The binder, an antibody Fv, covered a surface of a bacterial DUF4242 domain-containing protein made up of a helical stretch, neighbouring β-strands and a loop. The helices presented mostly polar and charged side chains, the strands several hydrophobic ones, and the loop a run of small residues followed by glutamates.

Target sequence: MAKPIYKVWFMNYKDPWYKLTTEEQNKLQKQVEESEKQVGGEYVMVCMSATEEWLAWGVVKYPDFESAQKHAENLFRMNWFDYVESKTYLGTEMPQA

Starting design: VH: EVQLQQSGAELVKPGASVKLSCTASGFRLKNYFLHWVKQRPEQGLEWIGRIFPSDGDTKYDPKFQGKATITADTSSNAAYLQLSSLTSEDTAVYFCARQRLTRFYWGQGTLVTVSS VL: DIVLTQSPASLAVSLGQRATISCRASESLNPMQLLGMHWYQQKPGQPPKLLIYRLLFLASGIPTRFSGSGSRTDFTLTINPVEADDVATYYCQQGASAPFAFGGGTKLEIK

Predicted starting complex, target first:
């Protein structure tokens, strides 16, 4: 009876990201993608940002809140936020009348 | 009004060294990667390297290892490019550029002429 | 390291016609690396001027006759219609990871 959870995310790479080699960057990106797959996250959209505040934004759908939380825990464990600044919003679809 | 002001043109002899400056106004240099780019007369742009001034972290294109040294002085809000053992191949305009995310914001360039 | 190869090295186009400039990367760029793909215009004695950022978006003050496209290894700058003010050299840039790369440049002339 769990409801899907949607995450809207906005991101920039922080300065430490730009100190990484291309190989190191690719490894971190792959780990994030593996974590999304592991928790059942589904990319609804990923967008290049047209404005200068953010590099990219997107939407991920999770089976439930626990799945979204587990992905966030994986990101913290890998020190993802040392390299990425983000703003996120979690929610579920409005009930239909 | 974010600006990068580069030092004036240089005329130098082969075998000498030169140190070019790039001074920031309207922002604190320590918060941004600062890049150097070479452009030989009627030639393309070549990335030399970059520095993160707050900790001095540098990275160079392998072609410029041993040729170029990038430094910064956060107290004077400036970065520097030193070129050693100058040859005619070093005759070029040298640009500094501030990085914001992936974009470059360029200085006006400094001409270095190496003549025998 | 990513190498960018531009073609043609020079291009002559009649006023009012379409110009197409190609930039090819030595390896396939993933979608996040495309955030660092840019196009510059440079006129003699001037620094490069940003034309298109993140592959697709016009920099401030750049007219809509300029456009960018591409993916993976093949990227295109299109100028349509070409005007006299467009006489310049054009460069693509990879700025997602060091060492950063520039294409070799394409000179555009009016024939």
């Amino acid at each position: 009876m769990a409801k899907p959870i949607y995450k809207v995310w906005f991101m920039n790479y922080k300065d430490p990201w730009y100190k990484l080699t291309t190989e190191e960057q690719n490894k971190l990106q792959k780990q994030v993608e593996e974590s999304e797959k592991q928790v059942g996250g589904e990319y609804v959209m990923v967008c290049m940002s047209a404005t200068e505040e953010w590099l990219a934004w997107g939407v991920v759908k999770y089976p439930d809140f626990e799945s979204a939380q587990k992905h966030a825990e994986n990101l913290f464990r890998m020190n993802w936020f040392d390299y990425v600044e983000s703003k996120t919003y979690l929610g579920t679809e409005m009930p239909q009348a | 009004e974010v600006q990068l002001q580069q030092s004036g043109a240089e005329l130098v002899k082969p075998g000498a060294s030169v140190k070019l400056s790039c001074t920031a106004s309207g922002f604190r240099l320590k918060n941004y990667f600062l890049h150097w780019v070479k452009q030989r007369p009627e030639q393309g742009l070549e990335w030399i390297g970059r520095i993160f001034p707050s900790d001095g972290d540098t990275k160079y294109d392998p072609k410029f290892q041993g040729k170029a040294t990038i430094t910064a002085d956060t107290s004077s809000n400036a970065a520097y490019l030193q070129l050693s053992s100058l040859t005619s191949e070093d005759t070029a305009v040298y640009f500094c550029a501030r990085q914001r995310l992936t974009r470059f914001y360029w200085g006006q360039g400094t001409l270095v002429t190496v003549s025998s | 390291d990513i190498v960018l190869t531009q073609s043609p090295a020079s291009l002559a186009v009649s006023l009012g016609q379409r110009a197409t400039i190609s930039c090819r990367a030595s390896e396939s760029l993933n979608p996040m690396q495309l955030l660092g793909m840019h196009w510059y215009q440079q006129k003699p004695g001037q620094p490069p001027k940003l034309l298109i950022y993140r592959l697709l978006f016009l920099a401030s003050g750049i007219p809509t006759r300029f456009s960018g496209s591409g993916s993976r290894t093949d990227f295109t700058l299109t100028i349509n219609p070409v005007e006299a003010d467009d006489v310049a050299t054009y460069y693509c840039q990879q700025g997602a990871s060091a060492p950063f790369a520039f294409g070799g440049g394409t000179k555009l002339e009016i024939k």

Residues are numbered sequentially along each chain, not by an antibody convention. Binder residues are marked VH or VL, and unmarked residues belong to the target. Every structure and outcome here was computed, and none was confirmed by experiment. Each variant was made from the working design, the best found up to that point, and compared with it.

## Variant 1: VH Arg50→Glu

The VH Arg50→Glu edit compromised predicted affinity for the target. In CDR-H2, the arginine had only grazed Tyr18 and Lys19. The glutamate grazed Tyr18 alone and made no salt bridge to Lys19, although VH Lys59 gained a hydrogen bond to that residue's backbone. Such small changes hardly explained the loss, but another acid may have been unwelcome in a loop already carrying VH Asp55 and VH Asp57. The starting design was kept.

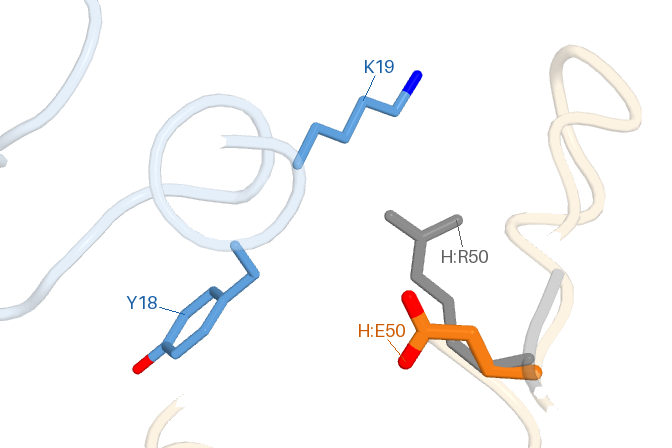
VH Arg50→Glu beside Tyr18 and Lys19, with the old side chain in gray, the new one in orange and target residues in blue. Only one of the repeated predictions is pictured each time, with dashes for its possible hydrogen bonds; the text goes by what most predictions agree on, which may be fewer bonds.

## Variant 2: VL Met32→Trp

Once VL Met32→Trp was introduced, the modelled interaction strengthened. The methionine, in CDR-L1, had rested against Met11 and Tyr13. The tryptophan instead lay against Trp9, Gln29 and Val46 and formed a hydrogen bond to Glu33. An indole combines a broad nonpolar face with an NH donor, which probably suited a site where hydrophobic strand residues met polar helix residues. This variant became the working design.

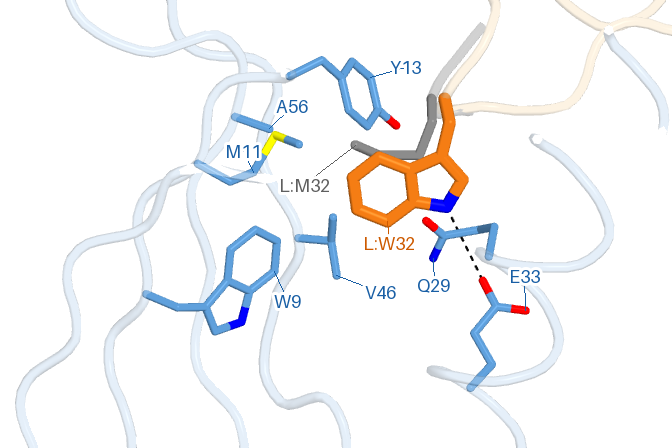
VL Met32→Trp with Trp9, Met11, Tyr13, Gln29, Glu33, Val46 and Ala56.

## Variant 3: VL Leu34→Tyr/Tyr53→Gly/Arg54→His

For predicted binding, VL Leu34→Tyr/Tyr53→Gly/Arg54→His was harmful. VL Leu34 had sat against Met48, which the tyrosine only brushed. Glycine at framework position VL 53 gave up the hydrogen bond to the Ala50 backbone. In CDR-L2, the histidine preserved the arginine's contact with Leu55 and its bond to the Ser49 backbone, but not its bond to Thr51.

VL Leu56 gained contact with Met48, yet the hold on the target loop was looser, a plausible cause of the decline. No single edit could be blamed, and none was kept.

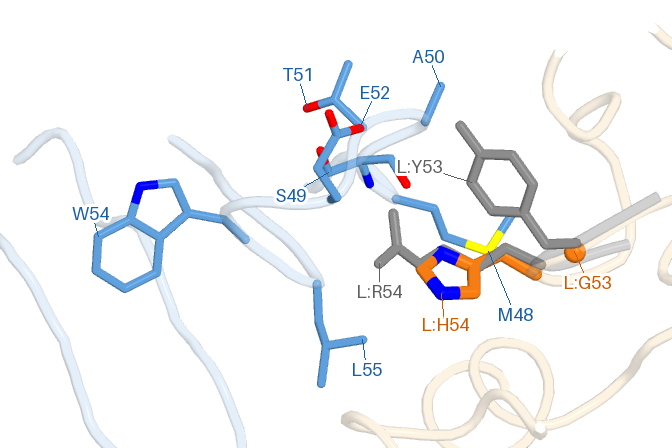
VL Arg54→His and VL Tyr53→Gly beside Met48, Ser49, Ala50, Thr51, Glu52, Trp54 and Leu55.

## Variant 4: VH Phe33→Glu/Phe52→Ile/Arg103→Leu

The VH Phe33→Glu/Phe52→Ile/Arg103→Leu variant was expected to bind far less tightly than the working design. VH Phe33, in CDR-H1, had covered Asp15, Tyr18 and Lys19. The glutamate still met Tyr18 but brought a negative charge close to Asp15. The isoleucine retained the contacts of VH Phe52 with Asp15 and Lys19, while leucine in CDR-H3 abolished the salt bridge from VH Arg103 to Glu52.

A new hydrogen bond from VH Arg50 to the Tyr18 backbone and a contact between VH Leu101 and Glu52 did not compensate. Adding a repulsion while removing an attraction probably accounted for much of the loss, and the edits were discarded.

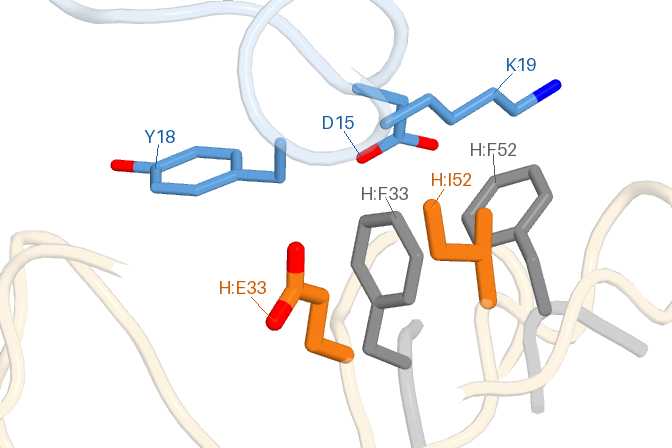
VH Phe33→Glu and VH Phe52→Ile beside Asp15, Tyr18 and Lys19.

## Variant 5: VL Ser97→Lys

Modelled with the target, the VL Ser97→Lys variant appeared to be a much weaker binder. The CDR-L3 serine had nestled against Thr22 and hydrogen-bonded to it, whereas the lysine made only glancing contact. The effects reached CDR-L1, where VL Asn30 lost its hydrogen bond to Asn26, and VL Trp32 lost its bond to Glu33 while picking up Tyr13 and Ala56. A long, charged side chain may have been unable to fit where the small hydroxyl had, shifting VL against the helix. The serine stayed.

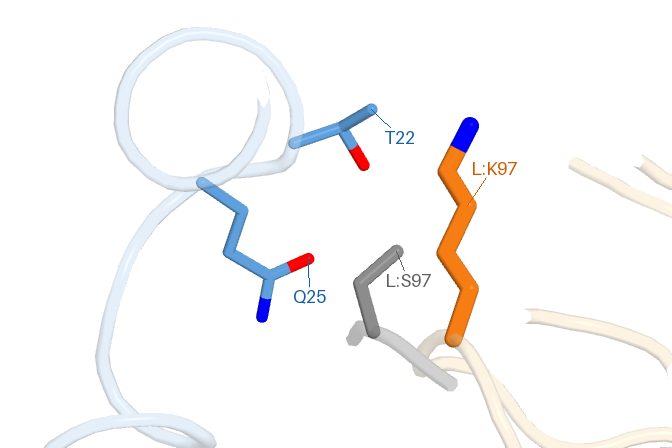
VL Ser97→Lys beside Thr22 and Gln25.

## Variant 6: VH Asn31→Lys

The VH Asn31→Lys edit left predicted affinity essentially unchanged. Asparagine and lysine alike merely skirted Asp15 from CDR-H1, and no salt bridge formed. An opposite charge at the rim of an interface often adds little when it remains free in solvent. The edit was not carried forward.

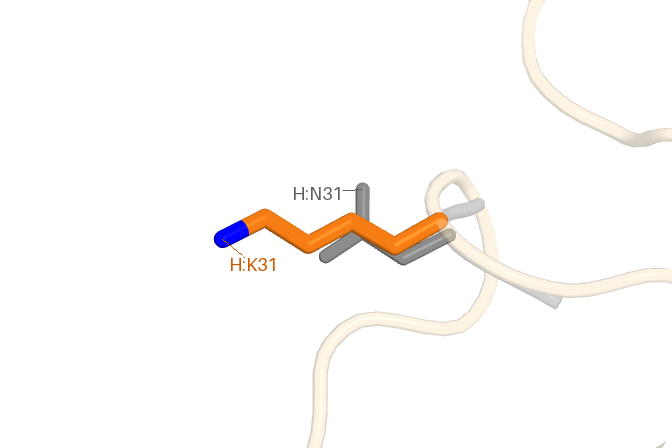
VH Asn31→Lys, with no target residue close enough to be drawn.

## Variant 7: VL Trp32→His/Leu35→Val/Tyr53→Lys

With VL Trp32→His/Leu35→Val/Tyr53→Lys in place, the computed interaction weakened. The histidine kept Gln29 but left Trp9, Val46 and Glu33, settling against Tyr13, Trp17 and Asn26 and hydrogen-bonding to the last. The shorter valine still reached Met48 but no longer Leu55, with which VL Arg54 also lost contact.

There were polar gains: the lysine preserved the bond to the Ala50 backbone and added a salt bridge to Glu52, and the VL Ala96 backbone bonded to Gln25. These seemingly did not repay the lost hydrophobic packing, although the edits were not tested separately. The working design stood.

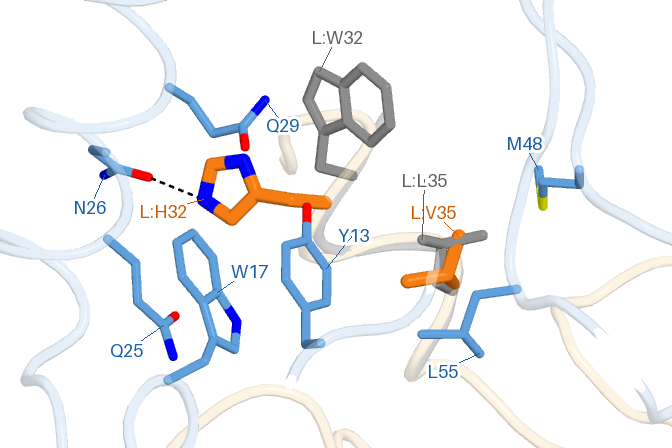
VL Trp32→His and VL Leu35→Val with Tyr13, Trp17, Gln25, Asn26, Gln29, Met48 and Leu55.

## Variant 8: VL Gly95→Ala

VL Gly95→Ala was beneficial for predicted binding. The glycine in CDR-L3 had made no consistent contact with the target, and the alanine only just reached Tyr18, too little to explain the gain. Alanine restricts the backbone more than glycine does, so it may have steadied the loop carrying VL Ser97. The edit joined VL Trp32 in the working design.

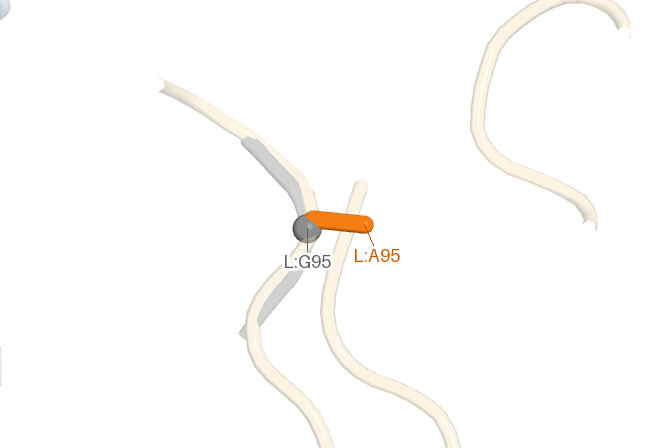
VL Gly95→Ala, with no target residue near enough to be shown.

## Variant 9: VH Arg100→Ser

The VH Arg100→Ser variant was expected to bind about as well as the working design. This CDR-H3 arginine had been at the fringe of Glu52, and the serine made no lasting contact with the target. Unlike VH Arg103, it had formed no salt bridge, which may be why its charge was dispensable. The working design retained the arginine.

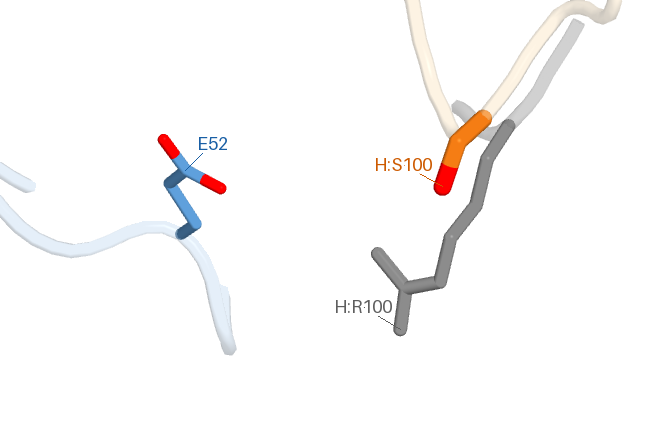
VH Arg100→Ser near Glu52.

## Variant 10: VH Phe52→Tyr/Leu101→Arg and VL Pro31→Arg

The variant combining VH Phe52→Tyr/Leu101→Arg with VL Pro31→Arg emerged from modelling as a stronger binder. The tyrosine kept the phenylalanine's contacts with Asp15 and Lys19 and added a hydrogen bond to Asp15. VH Arg101 lay against Asn12 and Leu55, as the leucine had, while also hydrogen-bonding to Asn12 and the Glu53 backbone. VL Pro31 had skimmed Met48, whereas its replacement rested on Val46, and VL Leu56 came into contact with Met48.

Both VH edits thus preserved existing packing and added a polar group that found a partner. That was a plausible source of the gain, but credit could not be divided among the edits. All three entered the working design.

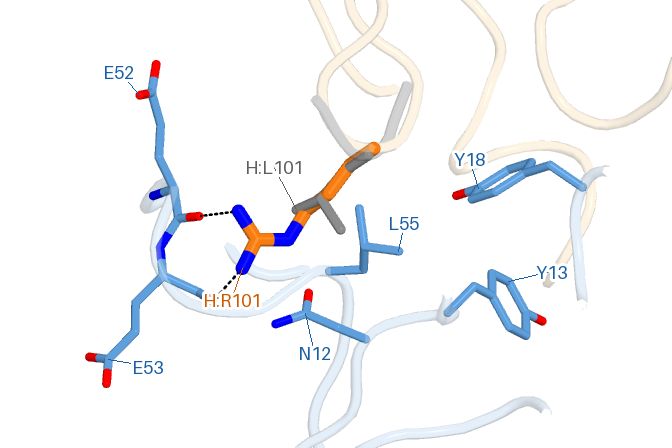
VH Leu101→Arg with Asn12, Tyr13, Tyr18, Glu52, Glu53 and Leu55.

## Variant 11: VH Thr102→Val and VL Tyr53→Met/Arg54→Asn

Together, VH Thr102→Val and VL Tyr53→Met/Arg54→Asn reduced predicted affinity. The valine exchanged the threonine's contact with Tyr18 for one with Leu55. The methionine lost the bond to the Ala50 backbone and only brushed Glu52. The asparagine lost the arginine's bonds to the Ser49 and Thr51 backbone, making just faint contact with Met48 and Leu55, and VL Leu35 parted from Ala56.

As in variant 3, a decline accompanied the loss of hydrogen bonds to the loop backbone, suggesting that it needed donors with sufficient reach. The edits were dropped.

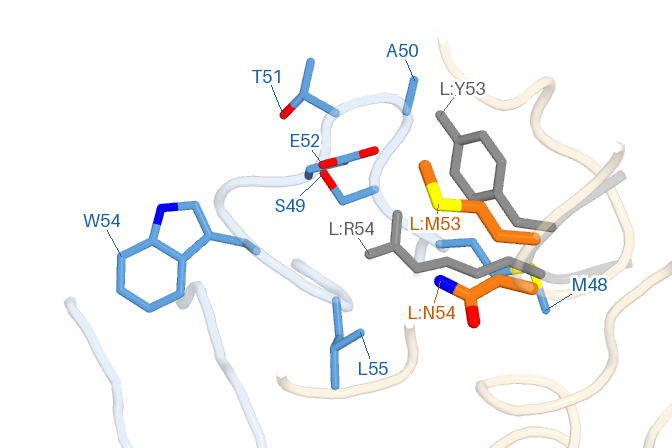
VL Arg54→Asn and VL Tyr53→Met beside Met48, Ser49, Ala50, Thr51, Glu52, Trp54 and Leu55.

## Variant 12: VL Asn30→Ser

After VL Asn30→Ser was introduced, the modelled interaction persisted much as before. The CDR-L1 asparagine had hydrogen-bonded to Asn26, while the serine had no stable partner on the target. The bond from the VL Ala96 backbone to Gln25 also disappeared. These bonds may have been worth little, since water can readily satisfy exposed polar groups. The edit was not adopted.

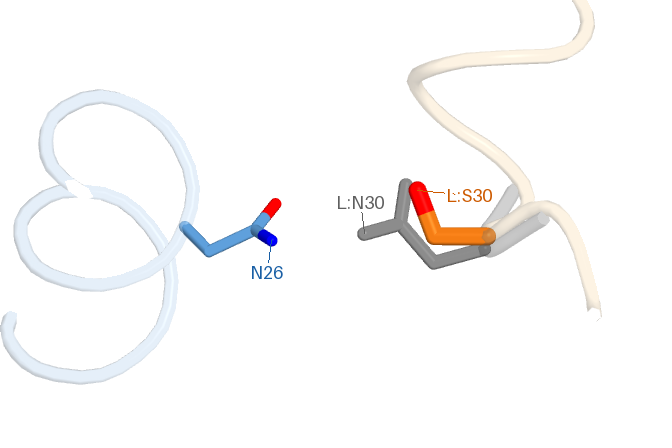
VL Asn30→Ser beside Asn26.

## Variant 13: VH Arg50→Tyr

For predicted binding, VH Arg50→Tyr was of little consequence. Like the arginine, the tyrosine lightly touched Tyr18 and Lys19. VH Lys59 again bonded to the Lys19 backbone, as in variant 1, so that bond did not distinguish the two outcomes. The position apparently needed no positive charge, and the glutamate's penalty may have come from its acidity or smaller size. VH Arg50 remained.

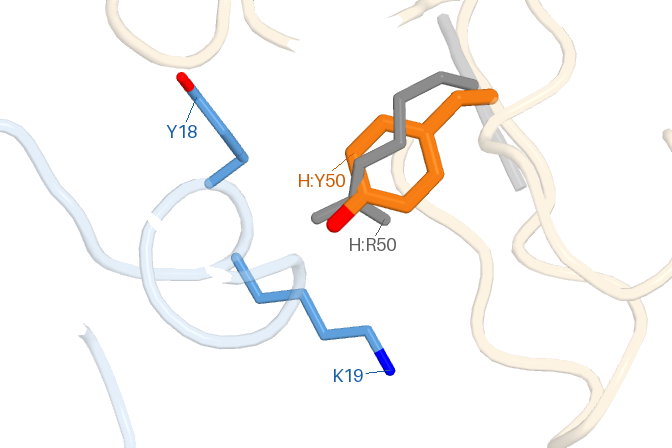
VH Arg50→Tyr beside Tyr18 and Lys19.

## Variant 14: VH Phe33→Leu

The VH Phe33→Leu variant was expected to bind less tightly than the working design. The phenylalanine had spanned Asp15, Tyr18 and Lys19, but the leucine reached only Tyr18, and VL Leu56 lost its contact with Met48. Here no charge was introduced, unlike in variant 4, so the result suggested that the ring's breadth mattered and hydrophobicity alone was insufficient. The phenylalanine was kept.

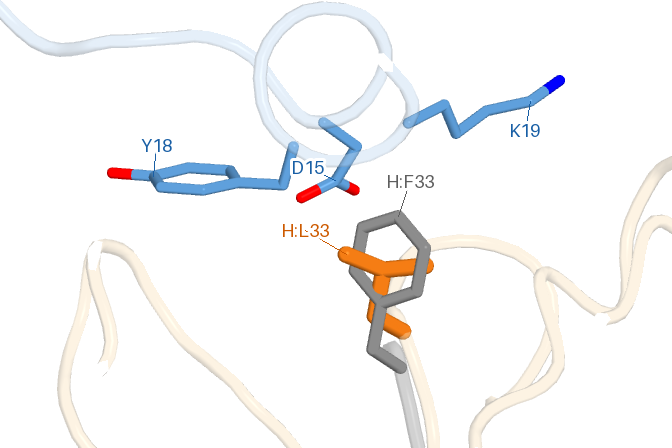
VH Phe33→Leu beside Asp15, Tyr18 and Lys19.

## Variant 15: VH Asn31→Arg/Thr102→Phe and VL Leu56→Trp

In the modelled complex, VH Asn31→Arg/Thr102→Phe with VL Leu56→Trp gave an apparently weaker binder. The arginine stayed at the margin of Asp15, like the asparagine and lysine before it. The phenylalanine lay against Glu52 in place of the threonine's partner, Tyr18, and the tryptophan only grazed Met48, which VL Leu55 now contacted.

Next to the new phenylalanine, VH Arg101 lost its hydrogen bond to Asn12 and its contact with Leu55. The VL Ala96 bond to Gln25 was also lost. The bulky rings may have displaced well-seated neighbours, though their separate effects were unknown. None of the edits was retained.

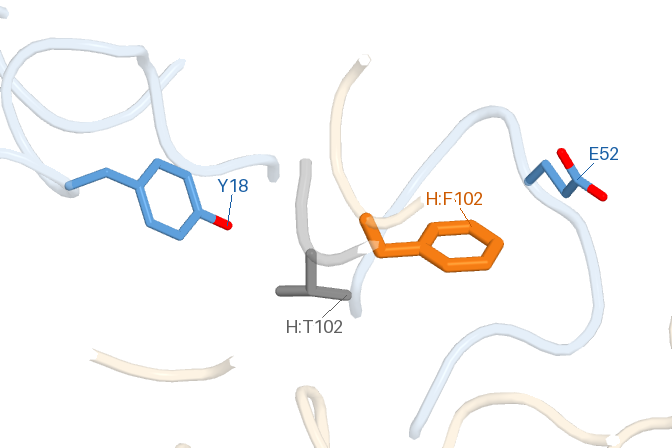
VH Thr102→Phe with Tyr18 and Glu52.

## The final design

The best design overall was variant 10, which carried VH Phe52→Tyr/Leu101→Arg and VL Pro31→Arg/Met32→Trp/Gly95→Ala. It was predicted to bind far better than the starting design, and its interface was modelled with confidence.

Final sequence: VH: EVQLQQSGAELVKPGASVKLSCTASGFRLKNYFLHWVKQRPEQGLEWIGRIYPSDGDTKYDPKFQGKATITADTSSNAAYLQLSSLTSEDTAVYFCARQRRTRFYWGQGTLVTVSS VL: DIVLTQSPASLAVSLGQRATISCRASESLNRWQLLGMHWYQQKPGQPPKLLIYRLLFLASGIPTRFSGSGSRTDFTLTINPVEADDVATYYCQQAASAPFAFGGGTKLEIK

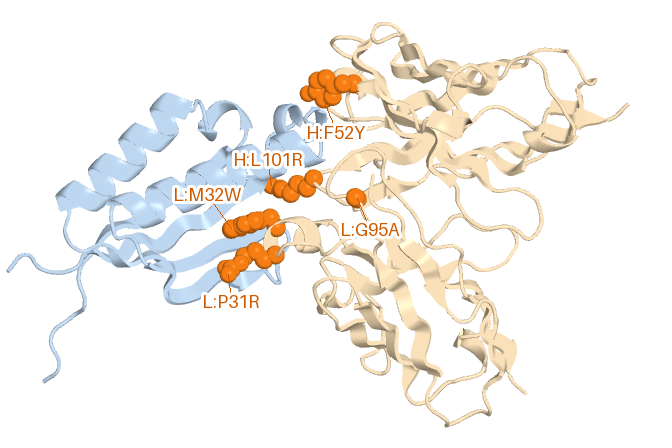
The whole final complex, with the target in pale blue, the binder in pale orange and side chains that differ from the start as orange spheres.

## What the predictions favored

Along the helices, the predictions favored an aromatic ring at VH 33 across Asp15, Tyr18 and Lys19, and a small hydroxyl at VL 97 against Thr22. Where helix met strand, they favored tryptophan at VL 32, covering Trp9 and Val46 while bonding to Glu33. Alanine was preferred to glycine at VL 95, despite making almost no contact.

Other preferences rested on combined edits and were less certain. Tyrosine at VH 52 and arginine at VH 101 supplied both packing and hydrogen bonds, and arginine at VL 31 reached Val46. Leucines at VL 34, 35 and 56 suited the hydrophobic patch around Met48 and Leu55. The target loop appeared to want long donors for its backbone, provided by VL Tyr53 and VL Arg54, and a positive partner for Glu52, provided by VH Arg103.

The predictions disfavored acids at VH 50 and probably VH 33, smaller side chains at VH 33 and VL 32, and lysine at VL 97. Variants that replaced VH Thr102 or gave up bonds to the loop backbone also fared worse. Little was to be expected from adding or removing a positive charge at the rim, as at VH 31 and VH 100, where it formed no salt bridge.